Student: The target is ribonuclease P protein component 4 from Archaeoglobaceae: MAVKRDKALEKRIARERIDYLLNLADEVKFRDYELARRYVELAVRIAKKYRIRLKKKKLRFCRGCLHPYRHDKMRVRVSKGVVRITCLNCGHVRRFKLK

The starting binder is a minibinder: GEVEETVEFLEELLEMPEVSEEEIKEFIEKVKRVVAKSPEEAKELIKRIIKLLKKGSPSAKKVFKALMEEEGALGFEIIVLTGDIDLIRKLLQ

Backbone model:
Amino acid sequence: MAVKRDKALEKRIARERIDYLLNLADEVKFRDYELARRYVELAVRIAKKYRIRLKKKKLRFCRGCLHPYRHDKMRVRVSKGVVRITCLNCGHVRRFKLK
Amino acid sequence: GEVEETVEFLEELLEMPEVSEEEIKEFIEKVKRVVAKSPEEAKELIKRIIKLLKKGSPSAKKVFKALMEEEGALGFEIIVLTGDIDLIRKLLQ
């Protein structure tokens, strides 16, 4: 007989997979930077597929090249209530307001 | 070790009602030495630093501001990974 899809369960599993992949990216980013990028890329694809908003998790990786942020491959400046983050791998700049 | 020495130095600073710029500079230089040696010790150190700053103290804002100015990428990376982005807002205001 046909199996009905439980979309709420699929979305919950997808959120768990996203978190797992982002954590894996963090775990390997100093050993294999490109593999870490692939984990982030897959997490982003899953989020798009299931329409899951990443919210604060977007700050874990560069939106330009999808590599996870590493302290030795980024520059952070704080000025007048704005944190400016520059990815030193690809040059992408993002800004995040403190208020 | 060097991580433990740096944490103990910070603990002393956070108990003081006021901290001089020279004492903060000395702390930052200890952090920089650990960061230069090992990424894994650096990650451990910064996690411990942020845990201590999160407890709050008279000097925590001054110390955190200096950390973000000198090693902001590392501080930001660790805070984001712990999910405590509001700590950045609290300490930099």
């Amino acid at each position: 007989m046909a199996v009905k899809r439980d979309k709420a369960l699929e979305k919950r599993i997808a959120r768990e997979r996203i978190d797992y992949l982002l954590n894996l990216a963090d775990e390997v980013k100093f050993r294999d930077y490109e593999l870490a990028r692939r984990y982030v890329e897959l997490a982003v694809r899953i989020a798009k597929k299931y329409r899951i908003r990443l919210k604060k998790k977007k700050l874990r990786f560069c939106r330009g090249c999808l590599h996870p942020y590493r302290h030795d491959k980024m520059r952070v400046r704080v000025s007048k209530g704005v944190v400016r983050i520059t990815c030193l791998n690809c040059g992408h700049v993002r800004r995040f307001k403190l208020k | 070790g060097e991580v433990e020495e740096t944490v103990e130095f910070l603990e002393e600073l956070l108990e003081m009602p006021e901290v001089s710029e020279e004492e903060i500079k000395e702390f930052i230089e200890k952090v920089k030495r650990v960061v230069a040696k090992s990424p894994e010790e650096a990650k451990e150190l910064i996690k411990r630093i942020i845990k201590l700053l999160k407890k709050g103290s008279p000097s925590a804002k001054k110390v955190f501001k200096a950390l973000m100015e000198e090693e902001g990428a590392l501080g930001f990376e660790i805070i984001v990974l712990t999910g405590d982005i509001d700590l950045i807002r609290k300490l930099l205001q």

Tutor: Every structure and binding outcome here is predicted by computation, not measured.

Student: Take p.Pro39Asp, in the binder's third helix. The starting design, our parent, has no reliable pose, so Pro39 has no known partners. True or false: mutant and parent are predicted to bind about equally?

Tutor: False; the mutant is predicted to bind worse. Its pose is also uncertain, so contacts cannot explain why.

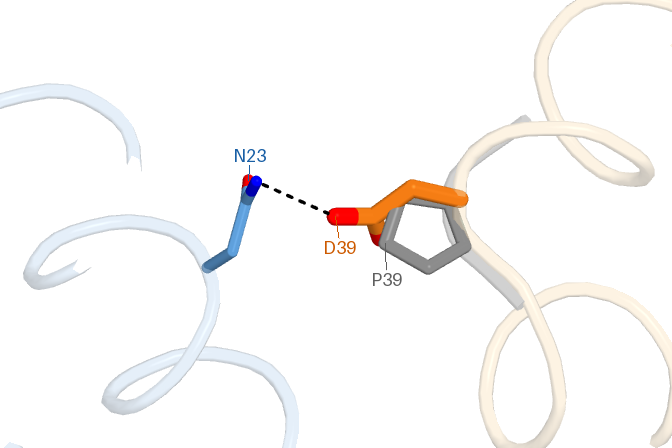
The p.Pro39Asp site near target Asn23, with the old binder laid onto the new pose, the old side chain in gray, the new in orange and target residues in blue. These views use one predicted model apiece and draw its polar contacts as dashes; only those that persist from model to model count as bonds in the text.

Student: What's the verdict on p.Leu81Asn, in the fifth helix, where the leucine has no assignable contacts?

Tutor: Neutral. Predicted binding is about unchanged, so the parent stays. Asn81 hydrogen-bonds to target Asp26 and Arg60. An amide suits these charged neighbours, but apparently adds too little to matter.

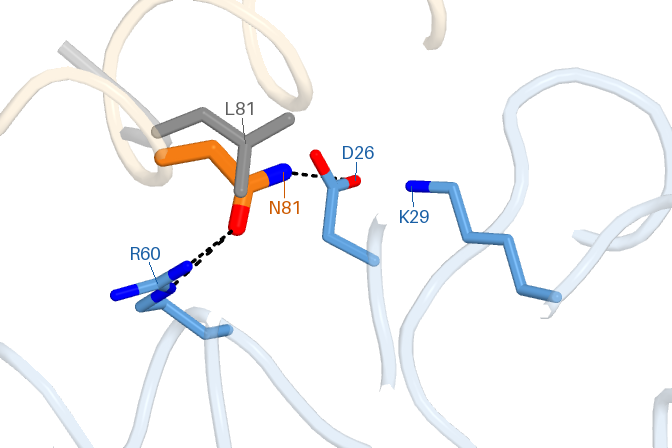
The p.Leu81Asn site with target Asp26, Lys29 and Arg60.

Student: Would a mutant with p.Ala73Ile in the fifth helix and p.Gln93Glu at the binder's tail outcompete the parent? Neither original residue has a known partner.

Tutor: No, it is predicted to lose. No dependable pose emerges, and this mutant alone cannot separate the added bulk from the added charge.

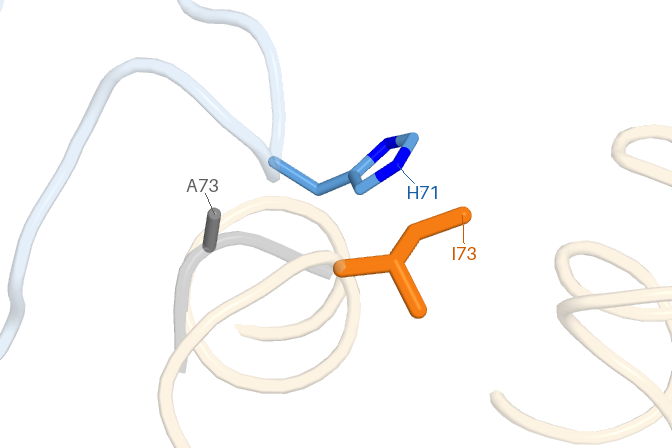
The p.Ala73Ile site near target His71, with the old binder laid onto the new pose.

Student: Predict the effect of p.Glu77Asp on complex formation. Glu77 is in the fifth helix, its contacts unresolved.

Tutor: Complex formation is predicted to be disfavoured, and the pose stays uncertain. Aspartate keeps the charge but has less reach and suits helices less well; either might contribute.

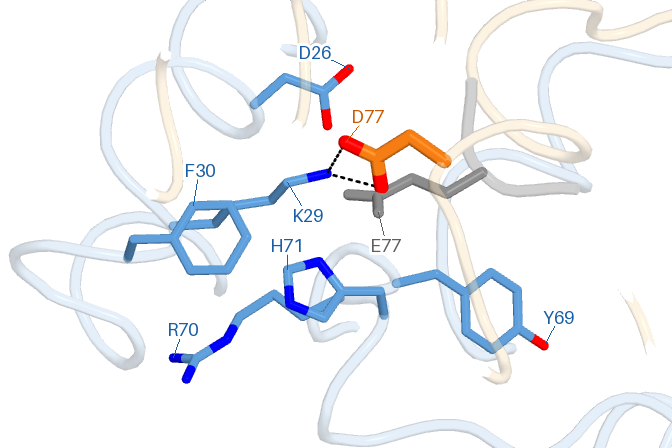
The p.Glu77Asp site with target residues including Lys29, Arg70 and His71.

Student: Is p.Glu77Asp together with p.Leu92Ile, in the sixth helix, a gain-of-binding mutant? Leu92's contacts are unknown too.

Tutor: No, it is predicted to lose binding, again without a clear pose. Isoleucine fails to rescue the aspartate, but its own effect is unclear.

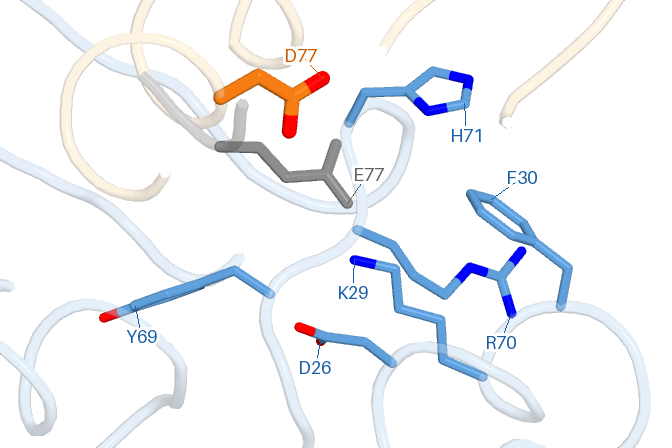
The p.Glu77Asp site in the double mutant, with target residues including Lys29 and His71.

Student: Is p.Ala73Ile alone, replacing that alanine with no known partner, predicted to strengthen or weaken binding?

Tutor: To weaken it, so the substitution is unfavourable even without the tail change. A bulky, branched side chain may fit poorly here, though no trustworthy pose confirms that.

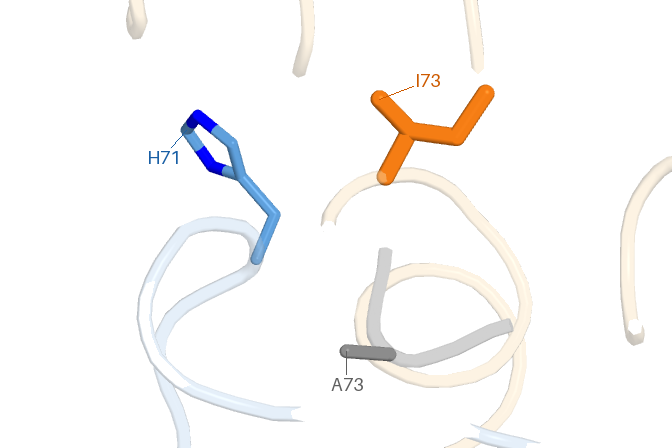
The lone p.Ala73Ile substitution near target His71, with the old binder laid onto the new pose.

Student: Next come p.Val35Gln, in the second helix, and p.Glu77Phe, both at sites without defined contacts. I claim predicted binding matches the parent's. True or false?

Tutor: False; it is predicted to be worse. One site turns polar and the other trades its charge for a ring, but with no settled pose I cannot blame either.

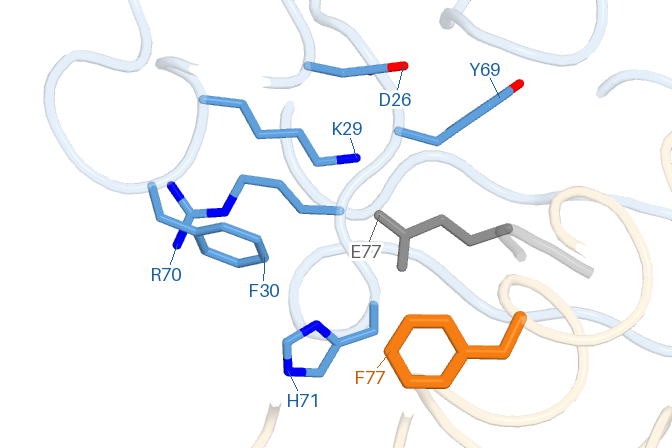
The p.Glu77Phe site with target residues including Lys29, Phe30 and His71.

Student: And the verdict on p.Arg89Tyr, in the sixth helix? We cannot yet say what Arg89 touches.

Tutor: Unfavourable, with weaker predicted binding. A flexible, positive side chain becomes a stiff aromatic one, but the placement is too uncertain to reveal why that hurts.

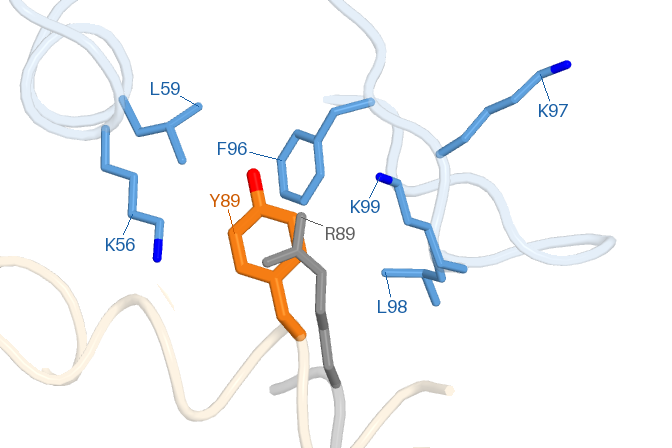
The p.Arg89Tyr site with target residues including Phe96, Lys97 and Leu98.

Student: Would p.Val80Asp outcompete the parent? Val80 sits in the fifth helix with no established partner.

Tutor: No, it would be expected to lose, and it finds no reliable pose. Putting a charge at a hydrophobic position could be costly, though that is only an inference.

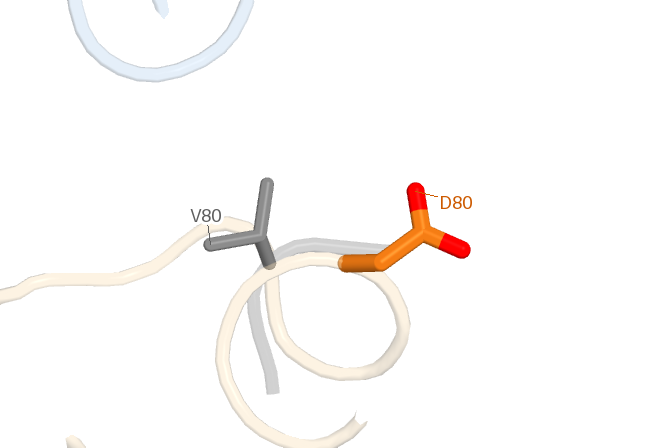
The p.Val80Asp site, with the old binder laid onto the new pose and no target residue close enough to draw.

Student: What do you predict for p.Ile85Glu, in the sixth helix, with p.Gln93Trp? Neither starting residue can be placed against the target.

Tutor: Complex formation is predicted to be disfavoured. The mutant cannot be placed either, and the two effects are inseparable. The starting design remains the parent.

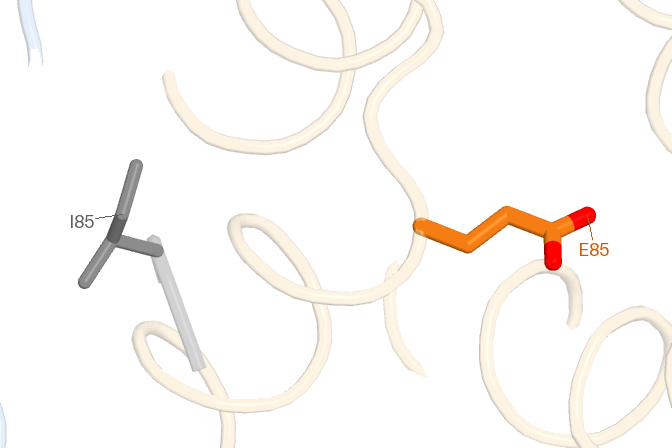
The p.Ile85Glu site, with the old binder laid onto the new pose and no target residue within drawing distance.

Student: Should p.Leu81Glu count as a gain-of-binding mutant? It returns to that fifth-helix leucine with undefined contacts.

Tutor: Yes, the predicted gain is large, and this mutant becomes the parent. Glu81 forms a salt bridge with target Lys29, despite lying near the like-charged Asp26. That charge pairing, which neither leucine nor asparagine can offer, probably helps anchor the binder.

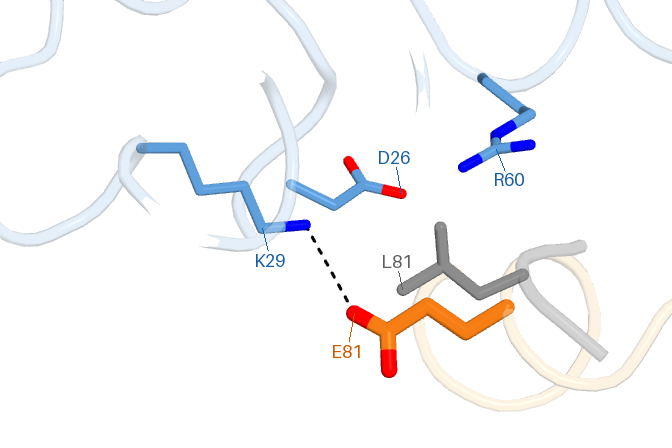
The p.Leu81Glu site with target Asp26, Lys29 and Arg60.

Student: In this new parent, binder Ile85 rests against target Lys56, Leu59 and Phe96. Is p.Ile85Asp predicted to strengthen or weaken binding?

Tutor: To weaken it greatly, and the pose becomes unreliable. Leucine, phenylalanine and the stem of a lysine make a greasy surface, where a short, charged side chain would probably shed water with little in return.

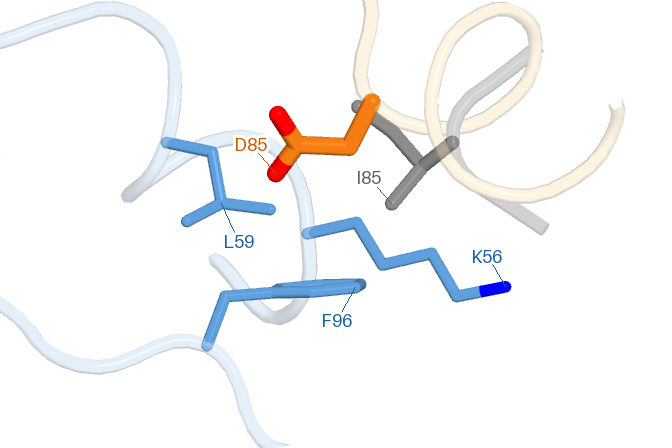
The p.Ile85Asp mutant laid onto the parent's pose, with target Lys56, Leu59 and Phe96.

Student: Binder Leu92 nestles against target Val78 and Leu98. True or false: p.Leu92Val leaves predicted binding about the same?

Tutor: False; the mutant is predicted to bind far worse, with no dependable pose. Valine is still hydrophobic, but may be too short to reach both partners.

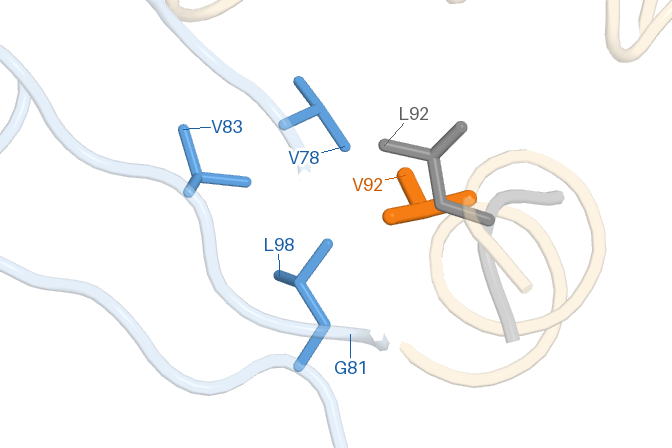
The p.Leu92Val site with target Val78, Gly81, Val83 and Leu98.

Student: What's the verdict on p.Phe76Tyr with p.Ile85Leu? Binder Phe76, in the fifth helix, contacts the target's Leu59, Met74, Val76 and Ile85, while the binder's own Ile85 meets target Lys56, Leu59 and Phe96.

Tutor: Very unfavourable, with much weaker predicted binding. Tyr76 hydrogen-bonds to the backbone of target Leu59 and lies against the target's Met74, Val76, Val83, Ile85 and Phe96. Binder Leu85, however, only grazes target Leu98. Binder Leu74 and Glu77 let go of target His71, while binder Pro39 meets target Phe30. The binder seems to shift, but neither substitution can be singled out.

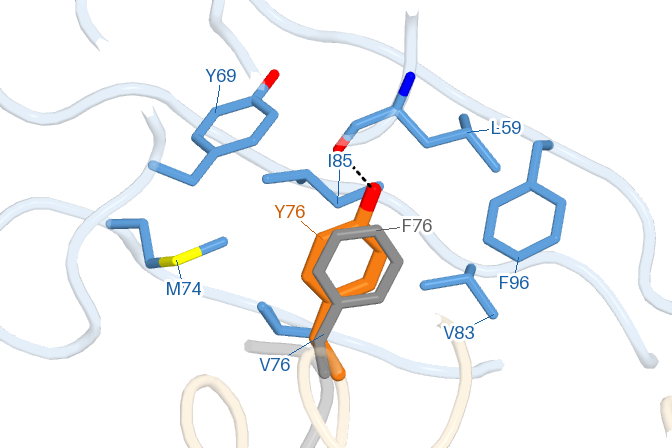
The p.Phe76Tyr site with target residues including Leu59, Met74, Val83 and Phe96.

Student: Would p.Ile85Phe alone outcompete the parent, whose isoleucine touches target Lys56, Leu59 and Phe96?

Tutor: No, it is predicted to lose by a wide margin. Of those partners, Phe85 keeps only Phe96. Two salt bridges vanish, binder Glu81 to target Lys29 and binder Asp86 to target Lys56, and binder Ile88 leaves target Phe96. New contacts, such as binder Val35 with target His71 and binder Pro39 with target Phe30, suggest that the ring pushes the binder out of position. Being hydrophobic is apparently not enough here.

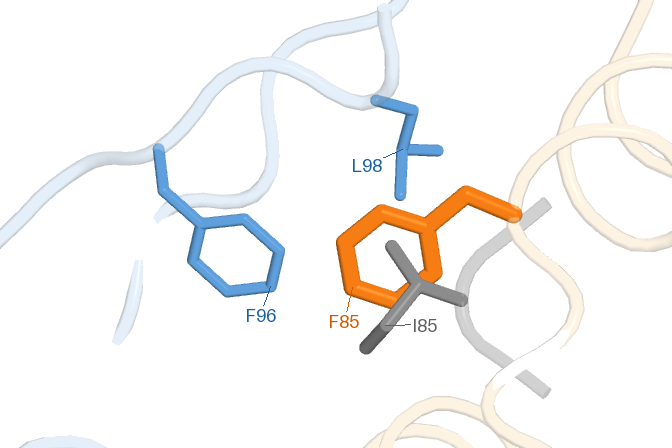
The p.Ile85Phe site with target Phe96 and Leu98, the old binder laid onto the new pose.

Student: Predict the outcome of p.Leu92Met, at the leucine spanning target Val78 and Leu98.

Tutor: Complex formation is predicted to be strongly disfavoured. Met92 keeps target Val78 but loses Leu98. Binder Ile88 moves from target Phe96 to Leu98, binder Arg89 also stops leaning on Phe96, and binder Glu77 packs less against target His71. Binder Phe76 picks up target Val83 and Phe96, evidently without compensating. Taken with the valine result, this suggests that leucine's particular length and branching matter.

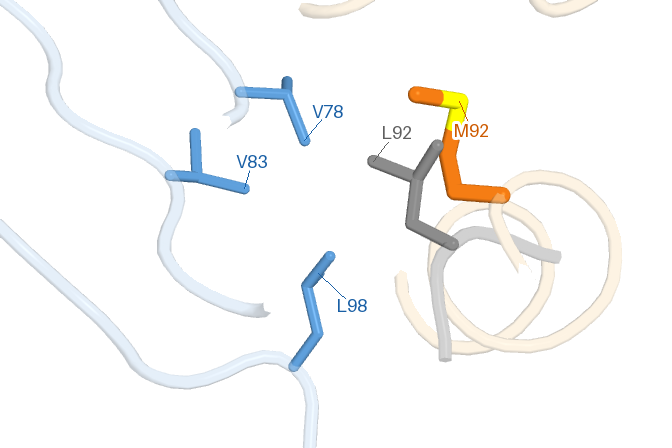
The p.Leu92Met site with target Val78, Val83 and Leu98.

Student: Is p.Gly72Ala with p.Leu74Ile a gain-of-binding mutant? In the fifth helix, Gly72 just brushes target Val76, and Leu74 leans on target His71.

Tutor: No, predicted binding drops sharply and the pose is lost. The added methyl might crowd the target, or isoleucine might fit the histidine poorly; the pair cannot tell us which.

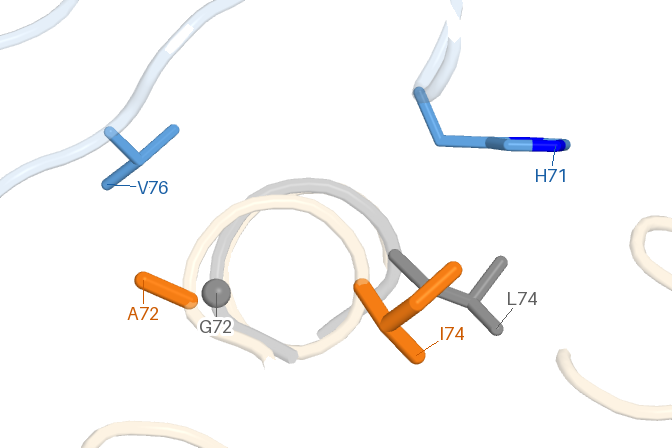
The p.Gly72Ala and p.Leu74Ile sites with target His71 and Val76.

Student: Is p.Leu74Asp with p.Glu81Tyr predicted to strengthen or weaken binding? Leu74 contacts target His71, and Glu81 pairs with target Lys29 near Asp26.

Tutor: To weaken it greatly, leaving no credible pose. Tyrosine cannot form the salt bridge, and aspartate is a poor stand-in for a nonpolar contact. Either loss could be responsible.

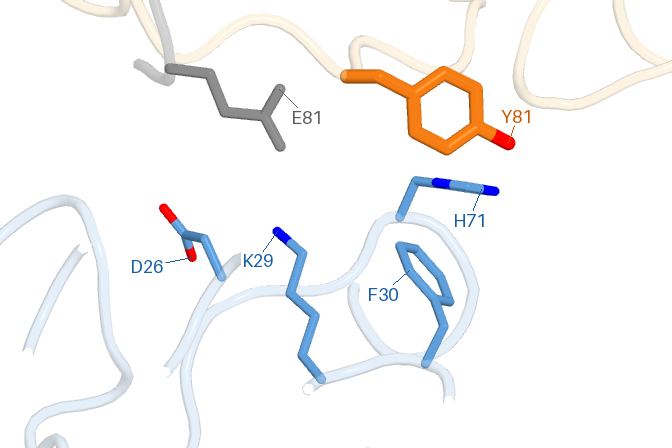
The p.Glu81Tyr site with target Asp26, Lys29, Phe30 and His71, the mutant laid onto the parent's pose.

Student: Consider p.Phe76Trp with p.Ile78Val. Binder Phe76 sits among the target's Leu59, Met74, Val76 and Ile85; binder Ile78, in the same helix, makes no consistent target contact. True or false: mutant and parent are predicted to bind about equally?

Tutor: False; the mutant is predicted to bind far better, and both substitutions carry forward. Trp76 hydrogen-bonds to the backbone of target Leu59 and touches the target's Leu59, Tyr69, Met74, Val83, Ile85 and Phe96. Binder Val78 still has no lasting partner. Binder Glu81 now presses against target Asp26, and binder Lys43 approaches the like-charged target Lys29.

The larger ring plausibly fills the hydrophobic pocket better, although neither substitution appears alone. Tyrosine made a hydrogen bond to the same backbone in a losing mutant, so that bond is no guarantee.

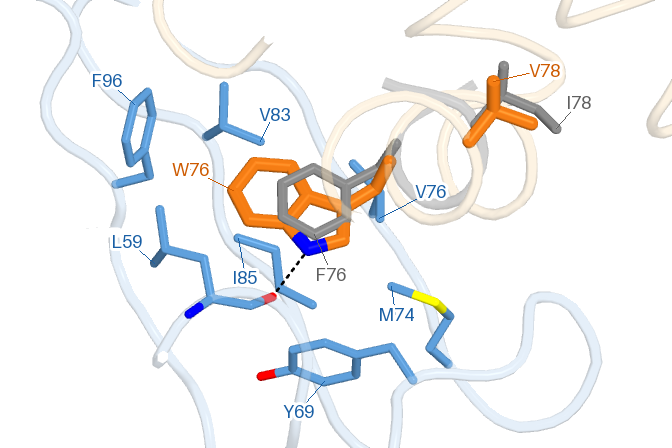
The p.Phe76Trp and p.Ile78Val sites with target residues including Leu59, Tyr69, Met74 and Phe96.

Student: Which design is best overall?

Tutor: That one, carrying p.Phe76Trp, p.Ile78Val and p.Leu81Glu. It has a confidently modelled interface and far better predicted binding than the start: GEVEETVEFLEELLEMPEVSEEEIKEFIEKVKRVVAKSPEEAKELIKRIIKLLKKGSPSAKKVFKALMEEEGALGWEVIVETGDIDLIRKLLQ

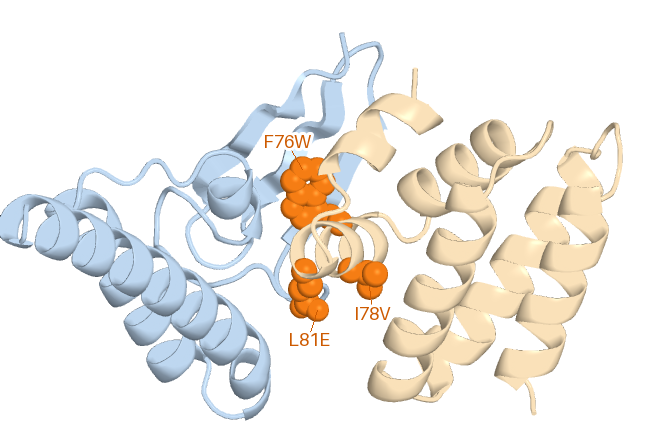
The whole final complex, with the target pale blue, the binder pale orange and side chains that differ from the start as orange spheres.

Student: So what does this target want from a binder?

Tutor: The predictions favour a closely fitted hydrophobic centre, presented by the binder's fifth and sixth helices. Position 76 carries a large aromatic, tryptophan in the best design, between target Leu59 and the neighbouring strands. Position 85 favours isoleucine against target Lys56, Leu59 and Phe96, and position 92 favours leucine across target Val78 and Leu98. Binder Val80 covers target Leu59 and Arg60, binder Ile88 and Arg89 rest on target Phe96, and binder Ala73 and Leu74 meet target His71.

Around that centre, the predictions favour acids facing the target's lysines. Glutamate at binder position 81, paired with target Lys29, is the only single substitution with a predicted gain. Binder Glu77 also pairs with Lys29 and hydrogen-bonds to target His71, while binder Asp86 pairs with target Lys56. Binder Arg89 and Gln93 add hydrogen bonds to the backbone of target Lys97 and Leu98, respectively.

They argue against aspartate or phenylalanine at binder position 85, and valine or methionine at 92. More tentatively, since those poses are uncertain, they disfavour isoleucine at 73, tyrosine at 89, and aspartate at 39, 77 or 80. Even chemically similar replacements can be costly, apparently because this surface selects for shape as well as hydrophobicity.